Changes to an antibody Fv against a MIP18 family-like domain-containing protein

The target was a MIP18 family-like domain-containing protein, possibly a single domain of it: MTKRQVEAVLRGVMDPELGVNIVDLGLIYKIEINEQETMSKVRIVMTLTTPGCPLGGWFVDKVTEAVAEGLKLDKSQVTVEISFDPPWNQELMSEEAKAQLGF

The starting Fv, numbered sequentially along each chain: VH: EVQLVESGGGVVQPGGSLRLSCAASGFDFSLSTMHWVRQAPGKGLEWVSVIYYFLGIKYYADSVKGRFSISRDDSKNSLYLQMNSLRTEDTALYYCAKQDVDYDSDSSSPSFFMAVWGQGTTVTVSS VL: QSVLTQPPSASGTPGQRVTISCSGSSSFSAGDSINWYQQLPGTAPKLLIYSNNKRPSGVPDRFSGSKSGTSASLAISGLQSEDEADYYCAARISPKSFVFGGGTKLTVL

Predicted starting complex, target first:
């Protein structure tokens, strides 16, 4: 599997408040793929727009499910970590996301 | 305790302007999505506008687009509604409301609802 | 045309079970949640049911909600005189659009 395949799956995960996918919102900081002969593992580092976001747990669960299902992995092969370093800022959004949200 | 107190209502003529305020207390306003909802005399509830805590993103009901502007000042825990080009059909009791979210591991998407309401401020548009 | 349709009125006698329906139009999807608000005469609306069937703290268990497909129902068992109020179903149909039903006036005979 490739980082591009993982990213494509992640583009199907929408922020439920805003209706914009999490890749275009600039929430994905890192995608790491460790392929072994017997087992592949995927690590995703993502952020939230604020540390107090009430949907934090929901995002971790949703991303784990989307990647596992979209790439036909067991959930134990997928790790999702939240990081606020660096802090999210609006310049991390794609131009498409900015246009959709009226920037 | 969570409280929302609206103010700024009054009597104006058609074509006039009015600015409503909503003072919030008892919760972290900067992390809260806020709404305006109105109720014409003897009528039902009508959603007017939302402002999301995320970047202050704003949306409006079609009936008020281009005439009303929602805003927030997080340093003052205050929500505002600037109403311009007022019409007689804008006559209503205007409520502010705080959105909460519920998500369930068995649900495909979270649920969003207006958990706390103010008591409203009255706007009358008449000649 | 309304996205959420409610009967304009309902009635019952003390002790009865009353149901109030809420029917979604094609703009309302089966995956959208329905909330219910109670408005007592002369007061602000109050959240009664959220996420289709959940009660906030302080709401008696004689109030219950259900949803099947694009239709929802509020049930009030053991009807009491203080239940006389207007009842609204509501939904968020998109991040840009929130809707209320037209409301149902419940009379306790």
């Amino acid at each position: 599997m490739t980082k591009r395949q993982v990213e494509a799956v992640l583009r199907g995960v929408m922020d439920p408040e805003l209706g914009v996918n999490i890749v275009d919102l600039g929430l994905i900081y890192k995608i790491e793929i460790n392929e072994q002969e017997t087992m592949s593992k995927v690590r995703i580092v993502m952020t939230l727009t604020t540390p107090g976001c009430p949907l934090g747990g929901w995002f971790v669960d949703k991303v784990t499910e989307a990647v596992a299902e979209g790439l036909k992995l067991d959930k134990s092969q997928v790790t999702v970590e939240i990081s606020f370093d660096p802090p999210w800022n609006q310049e991390l959004m794609s131009e498409e996301a900015k246009a959709q949200l009226g920037f | 305790e969570v409280q929302l107190v609206e103010s700024g209502g009054g009597v104006v003529q058609p074509g006039g302007s009015l600015r409503l305020s909503c003072a919030a207390s008892g919760f972290d306003f900067s992390l809260s999505t806020m709404h305006w909802v109105r109720q014409a005399p003897g009528k039902g509830l009508e959603w007017v506008s939302v402002i999301y805590y995320f970047l202050g993103i704003k949306y409006y009901a079609d009936s008020v687009k281009g005439r009303f502007s929602i805003s927030r000042d997080d340093s003052k825990n205050s929500l505002y509604l600037q109403m311009n080009s007022l019409r007689t059909e804008d006559t209503a009791l205007y409520y502010c409301a705080k959105q909460d979210v519920d998500y369930d591991s068995d649900s495909s998407s979270p649920s969003f609802f207006m958990a706390v309401w103010g008591q409203g401020t009255t706007v009358t548009v008449s000649s | 045309q309304s996205v959420l349709t409610q009967p304009p009125s309902a009635s019952g006698t003390p002790g009865q079970r009353v149901t109030i329906s809420c029917s979604g139009s094609s703009s309302f999807s089966a995956g959208d949640s329905i909330n219910w608000y109670q408005q007592l005469p002369g007061t602000a609306p109050k959240l009664l049911i959220y996420s289709n069937n959940k009660r906030p703290s302080g709401v008696p268990d004689r109030f219950s909600g259900s949803k099947s497909g694009t239709s929802a129902s509020l049930a009030i068992s053991g009807l009491q005189s203080e239940d006389e109020a207007d009842y609204y179903c509501a939904a968020r149909i998109s991040p840009k659009s929130f809707v209320f039903g037209g409301g149902t006036k419940l009379t306790v005979l």

All structures and binding effects here are model predictions, and experiments might show otherwise.

The first candidate made the change VH Y52→G in CDR-H2, where the tyrosine rested against target E17. It scored far below the starting design and could not be placed on the target with confidence. Glycine has no side chain, so the change probably removed a wall beside E17 and may also have loosened the loop.

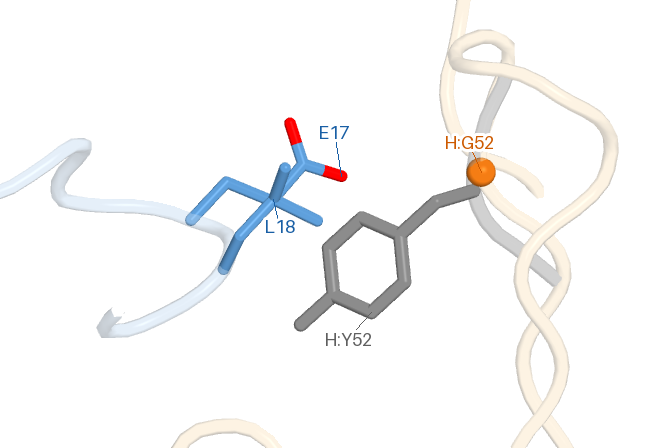
VH Y52→G near target E17 and L18, with the old side chain gray, the new one orange and the target blue. These views use one predicted model apiece and draw its polar contacts as dashes; some don't hold up in repeat predictions, and the text doesn't count them.

VH Y103→I replaced a CDR-H3 tyrosine lying against target L55 and W58, both helical residues. This change was predicted to boost binding, and the candidate became the working design. The isoleucine kept the contact with W58 but not with L55, so the contacts alone did not explain the gain. A compact, nonpolar side chain may simply have fitted this hydrophobic surface more easily.

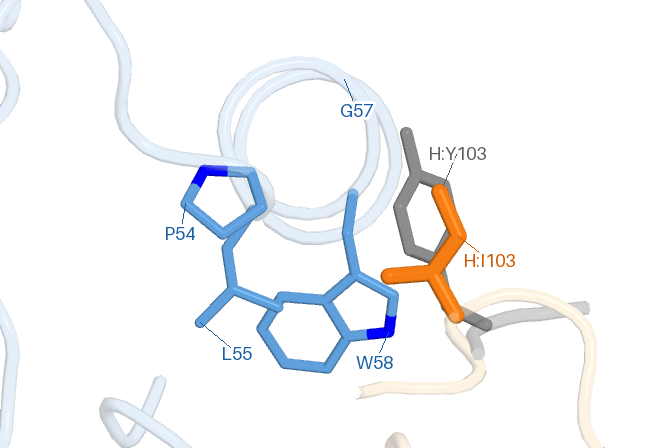
VH Y103→I beside target P54, L55, G57 and W58.

In CDR-H2, VH L55→T altered a leucine that touched target W88, Q90 and F103. The candidate was expected to be a much weaker binder than the working design, and it had no reliable bound structure. Threonine is shorter and partly polar, and was probably a poor match for the aromatic rings that the leucine had reached.

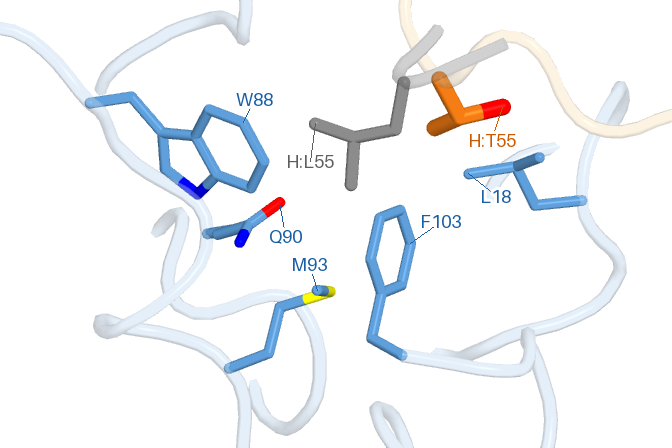
VH L55→T among target L18, W88, Q90, M93 and F103.

VH Y52→H put a different ring where the tyrosine met target E17. It scored about level with the working design and was not kept. The histidine still lay against E17 and added a hydrogen bond to it. Taken with the glycine result, this suggested that having a ring here mattered more than the extra bond.

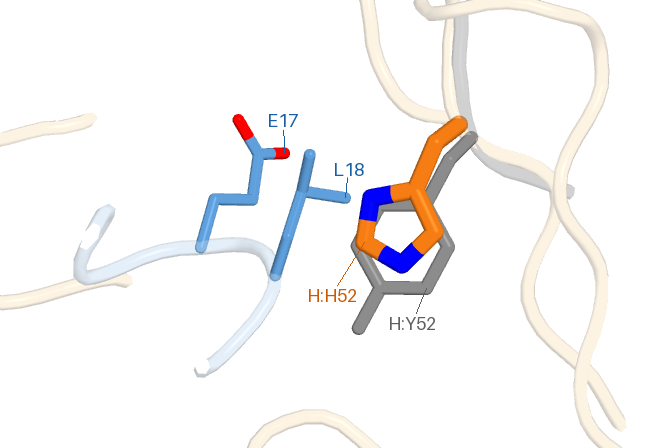
VH Y52→H next to target E17 and L18.

The next candidate combined VL R92→T and VL P95→E in CDR-L3. The arginine hydrogen-bonded to the backbone of target P16 and E17, and the proline sat against target E17 and L18. Together the changes were predicted to diminish binding, and both were dropped. VL T92 made no lasting contact, and VL E95 only grazed target P16 through G19. Elsewhere, VH I103 picked up target L55 while VH F54 lost target L25. The missing backbone bonds or the new negative charge near E17 could each have been responsible.

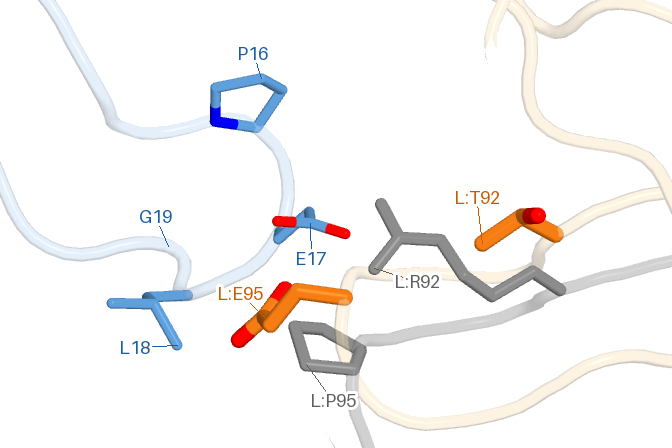
VL R92→T and VL P95→E along target P16, E17, L18 and G19.

VH F112→Y added a hydroxyl to a CDR-H3 ring that pressed on target P16 and E17. The candidate fell far below the working design, with no trustworthy placement on the target. The ring probably occupied a snug site, where a hydroxyl lacked either room or a hydrogen-bond partner.

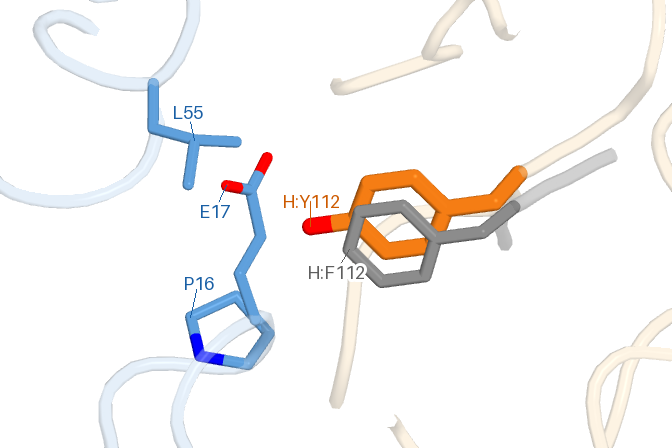
VH F112→Y with target P16, E17 and L55.

VH P110→D was paired with VL R92→H. The CDR-H3 proline nestled against target P16, L55 and W58, while the arginine held the backbone of target P16 and E17. A much weaker binder was expected, and the bound arrangement was uncertain. Burying aspartate in a hydrophobic patch would be costly, and histidine might not reach the backbone as arginine did, but the two effects could not be separated.

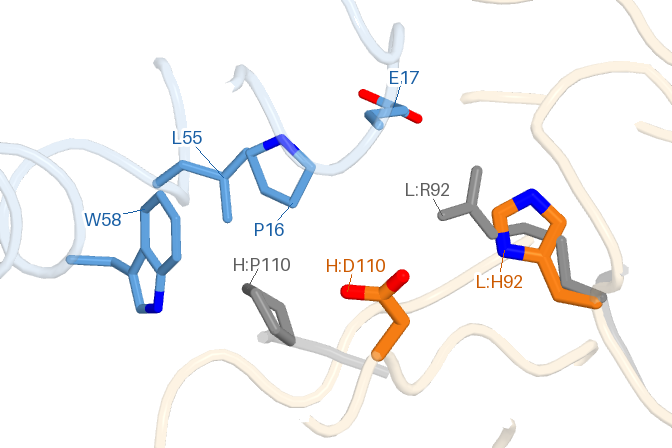
VH P110→D and VL R92→H, laid onto the earlier design's pose, near target P16, E17, L55 and W58.

VH L55→W enlarged the leucine that contacted target W88, Q90 and F103. This was predicted to diminish binding sharply, so the leucine stayed. The tryptophan touched target L18, T49, W88 and F103, but its neighbors gave up contacts: VH F54 lost target L25 and W88, and VH I57 lost target L101. The large ring seemed to crowd the rest of CDR-H2. Alongside the threonine result, this pointed to a site suited to a medium-sized hydrophobic side chain.

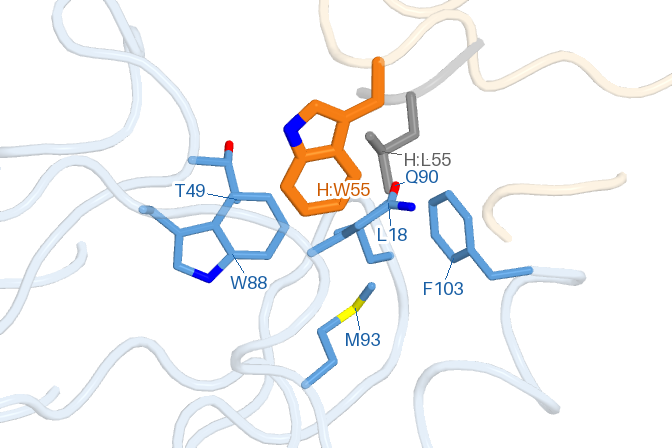
VH L55→W among target L18, T49, W88, Q90, M93 and F103.

VH S108→L changed a CDR-H3 serine that only brushed target K62 in the working design. Predicted binding was essentially unchanged, and the serine was retained. The leucine found no consistent partner on the target, as would fit a position at the edge of the interface.

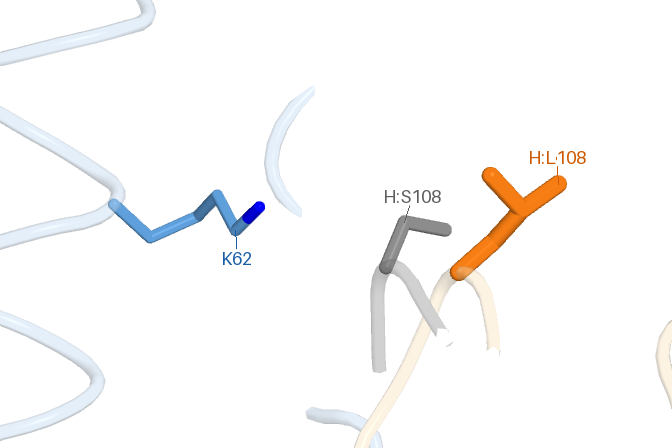
VH S108→L near target K62.

One residue along, VH S109→W replaced a serine with no persistent target contact. This candidate scored much the same as the working design and was not carried forward. The tryptophan did reach target M14, P16 and W58, yet the added surface brought no clear benefit. The cost of holding a large side chain in place may have offset it.

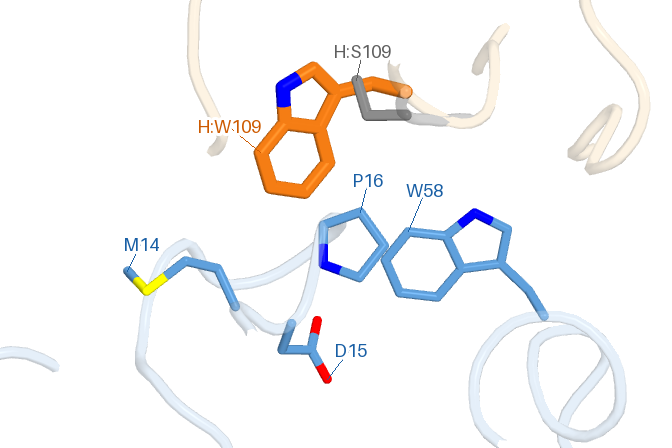
VH S109→W beside target M14, D15, P16 and W58.

VH Q99→R introduced a positive charge at a CDR-H3 glutamine that hydrogen-bonded to target E17. The candidate was expected to be a weaker binder and was set aside, even though the arginine formed a salt bridge with E17. Several binder residues already surrounded that glutamate, so a longer, charged side chain may have been hard to accommodate and costly to strip of water.

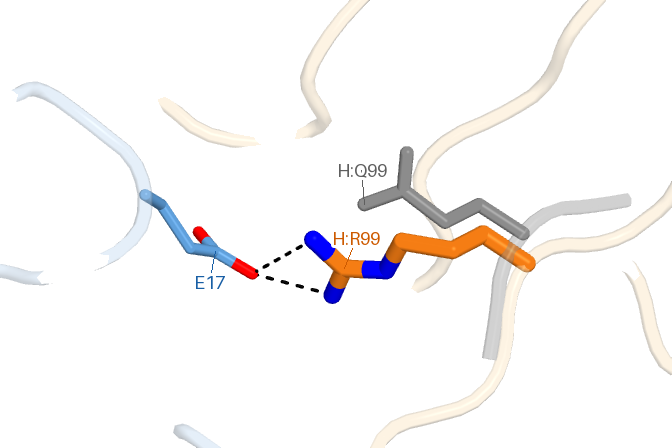
VH Q99→R with target E17.

VH P110→V exchanged the proline touching target P16, L55 and W58 for another small nonpolar residue. It scored above the working design and took its place. The valine kept the same partners, and VH I103 now reached target L55 as well. Valine probably preserved the hydrophobic fit while letting CDR-H3 settle more closely against the helix.

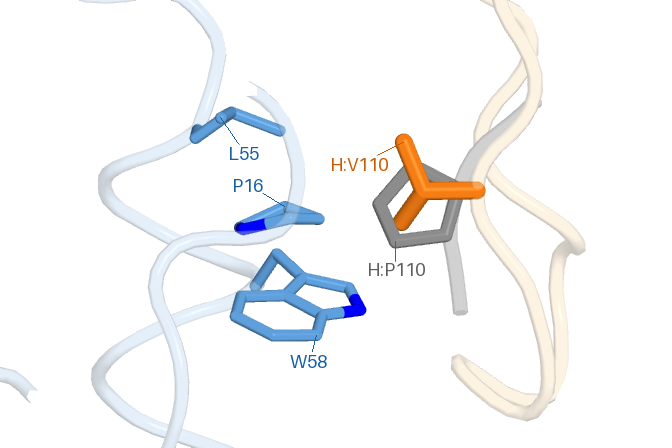
VH P110→V against target P16, L55 and W58.

VH I57→M and VH V110→L were then made together. The CDR-H2 isoleucine lay against target L101 and F103, and the valine against target P16, L55 and W58. The pair was predicted to diminish binding greatly and gave no dependable complex, so neither change was kept. Both new side chains were hydrophobic but longer, which suggested a problem of shape at one site or both.

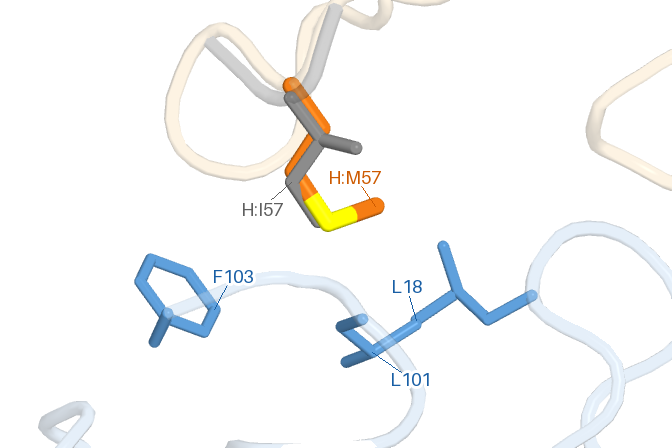
VH I57→M, from the paired change, near target L18, L101 and F103.

Another candidate combined VH F54→I and VH I57→L in CDR-H2. The phenylalanine touched target L18, L25, T49 and W88, and the isoleucine touched target L101 and F103. This pair was expected to make a stronger binder, and it became the working design. VH I54 retained only L18 and T49, while VH L57 kept both of its partners. New hydrogen bonds ran from VH Y59 to the backbone of target L101 and from VL K96 to the backbone of target Q100. The reshaped loop may have let the Fv sit closer to that helix, though neither change could be credited alone.

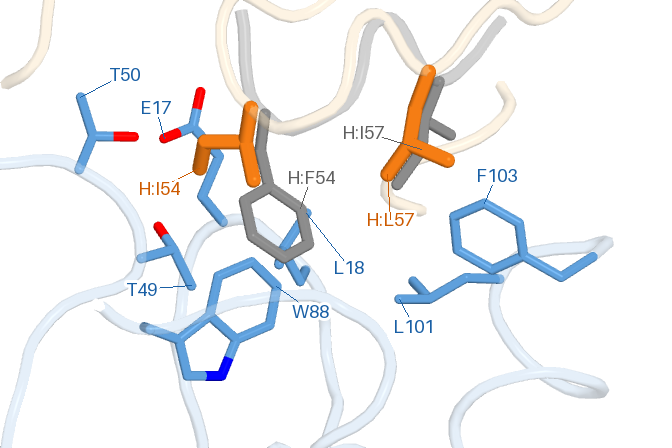
VH F54→I and VH I57→L among target E17, L18, T49, T50, W88, L101 and F103.

VH Y53→T shortened a CDR-H2 tyrosine that leaned on target T50. The candidate scored below the working design, and the tyrosine stayed. Threonine made only glancing contact with T50, probably because it lacked the ring's reach and broad face.

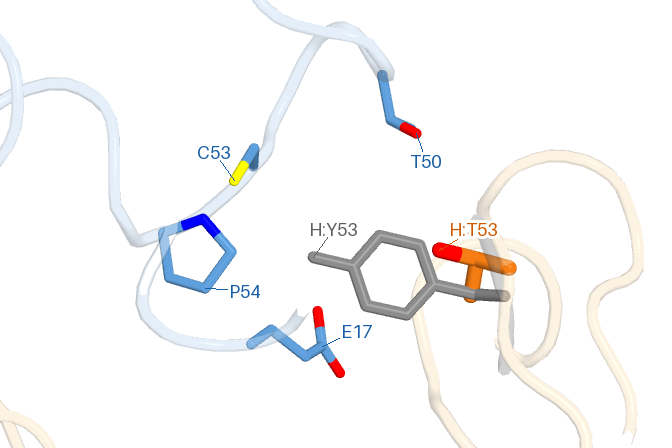
VH Y53→T near target E17, T50, C53 and P54.

The best design overall carried VH F54→I, I57→L, Y103→I and P110→V, with VL unchanged. It was expected to be a much stronger binder than the starting Fv, and its interface was modelled with confidence.

Its sequence was: VH: EVQLVESGGGVVQPGGSLRLSCAASGFDFSLSTMHWVRQAPGKGLEWVSVIYYILGLKYYADSVKGRFSISRDDSKNSLYLQMNSLRTEDTALYYCAKQDVDIDSDSSSVSFFMAVWGQGTTVTVSS VL: QSVLTQPPSASGTPGQRVTISCSGSSSFSAGDSINWYQQLPGTAPKLLIYSNNKRPSGVPDRFSGSKSGTSASLAISGLQSEDEADYYCAARISPKSFVFGGGTKLTVL

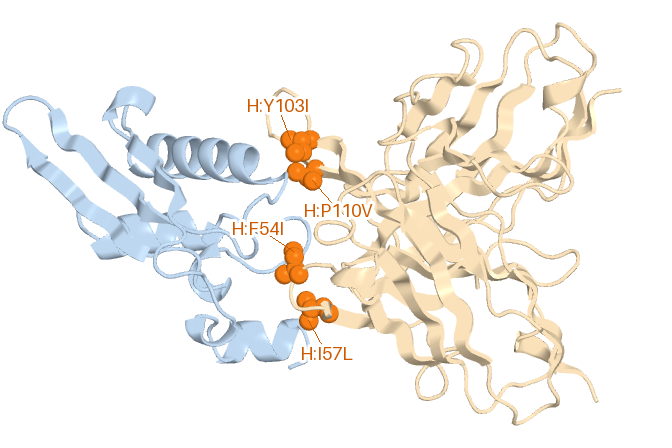
The whole final complex, with the target pale blue, the binder pale orange and the side chains that differ from the start as orange spheres.

The predictions favored a binder that enclosed the target's P16 to L18 loop. Target E17 took hydrogen bonds from neutral VH T33 and Q99 and was flanked by rings at VH 52, tyrosine or histidine, and VH 112, where phenylalanine was preferred. VL R92 bonded to the loop's backbone and VL P95 covered L18, a pair best left in place.

Around that loop, the predictions favored well-fitted aliphatic side chains: VH I103 and V110 on target L55 and W58, VH I54 on L18 and T49, VH L55 on W88 and F103, and VH L57 on L101 and F103. VH Y53 covered target T50, while VH Y59 and VL K96 bonded to the backbone of target L101 and Q100.

They argued against glycine at VH 52, threonine at VH 53 or 55, tryptophan at VH 55, arginine at VH 99 and tyrosine at VH 112. Aspartate or leucine at VH 110 and methionine at VH 57 were suspect, but were tried only alongside other changes. Extra bulk at VH 108 or 109 offered no predicted gain. On this target, fit appeared to count for more than added contacts.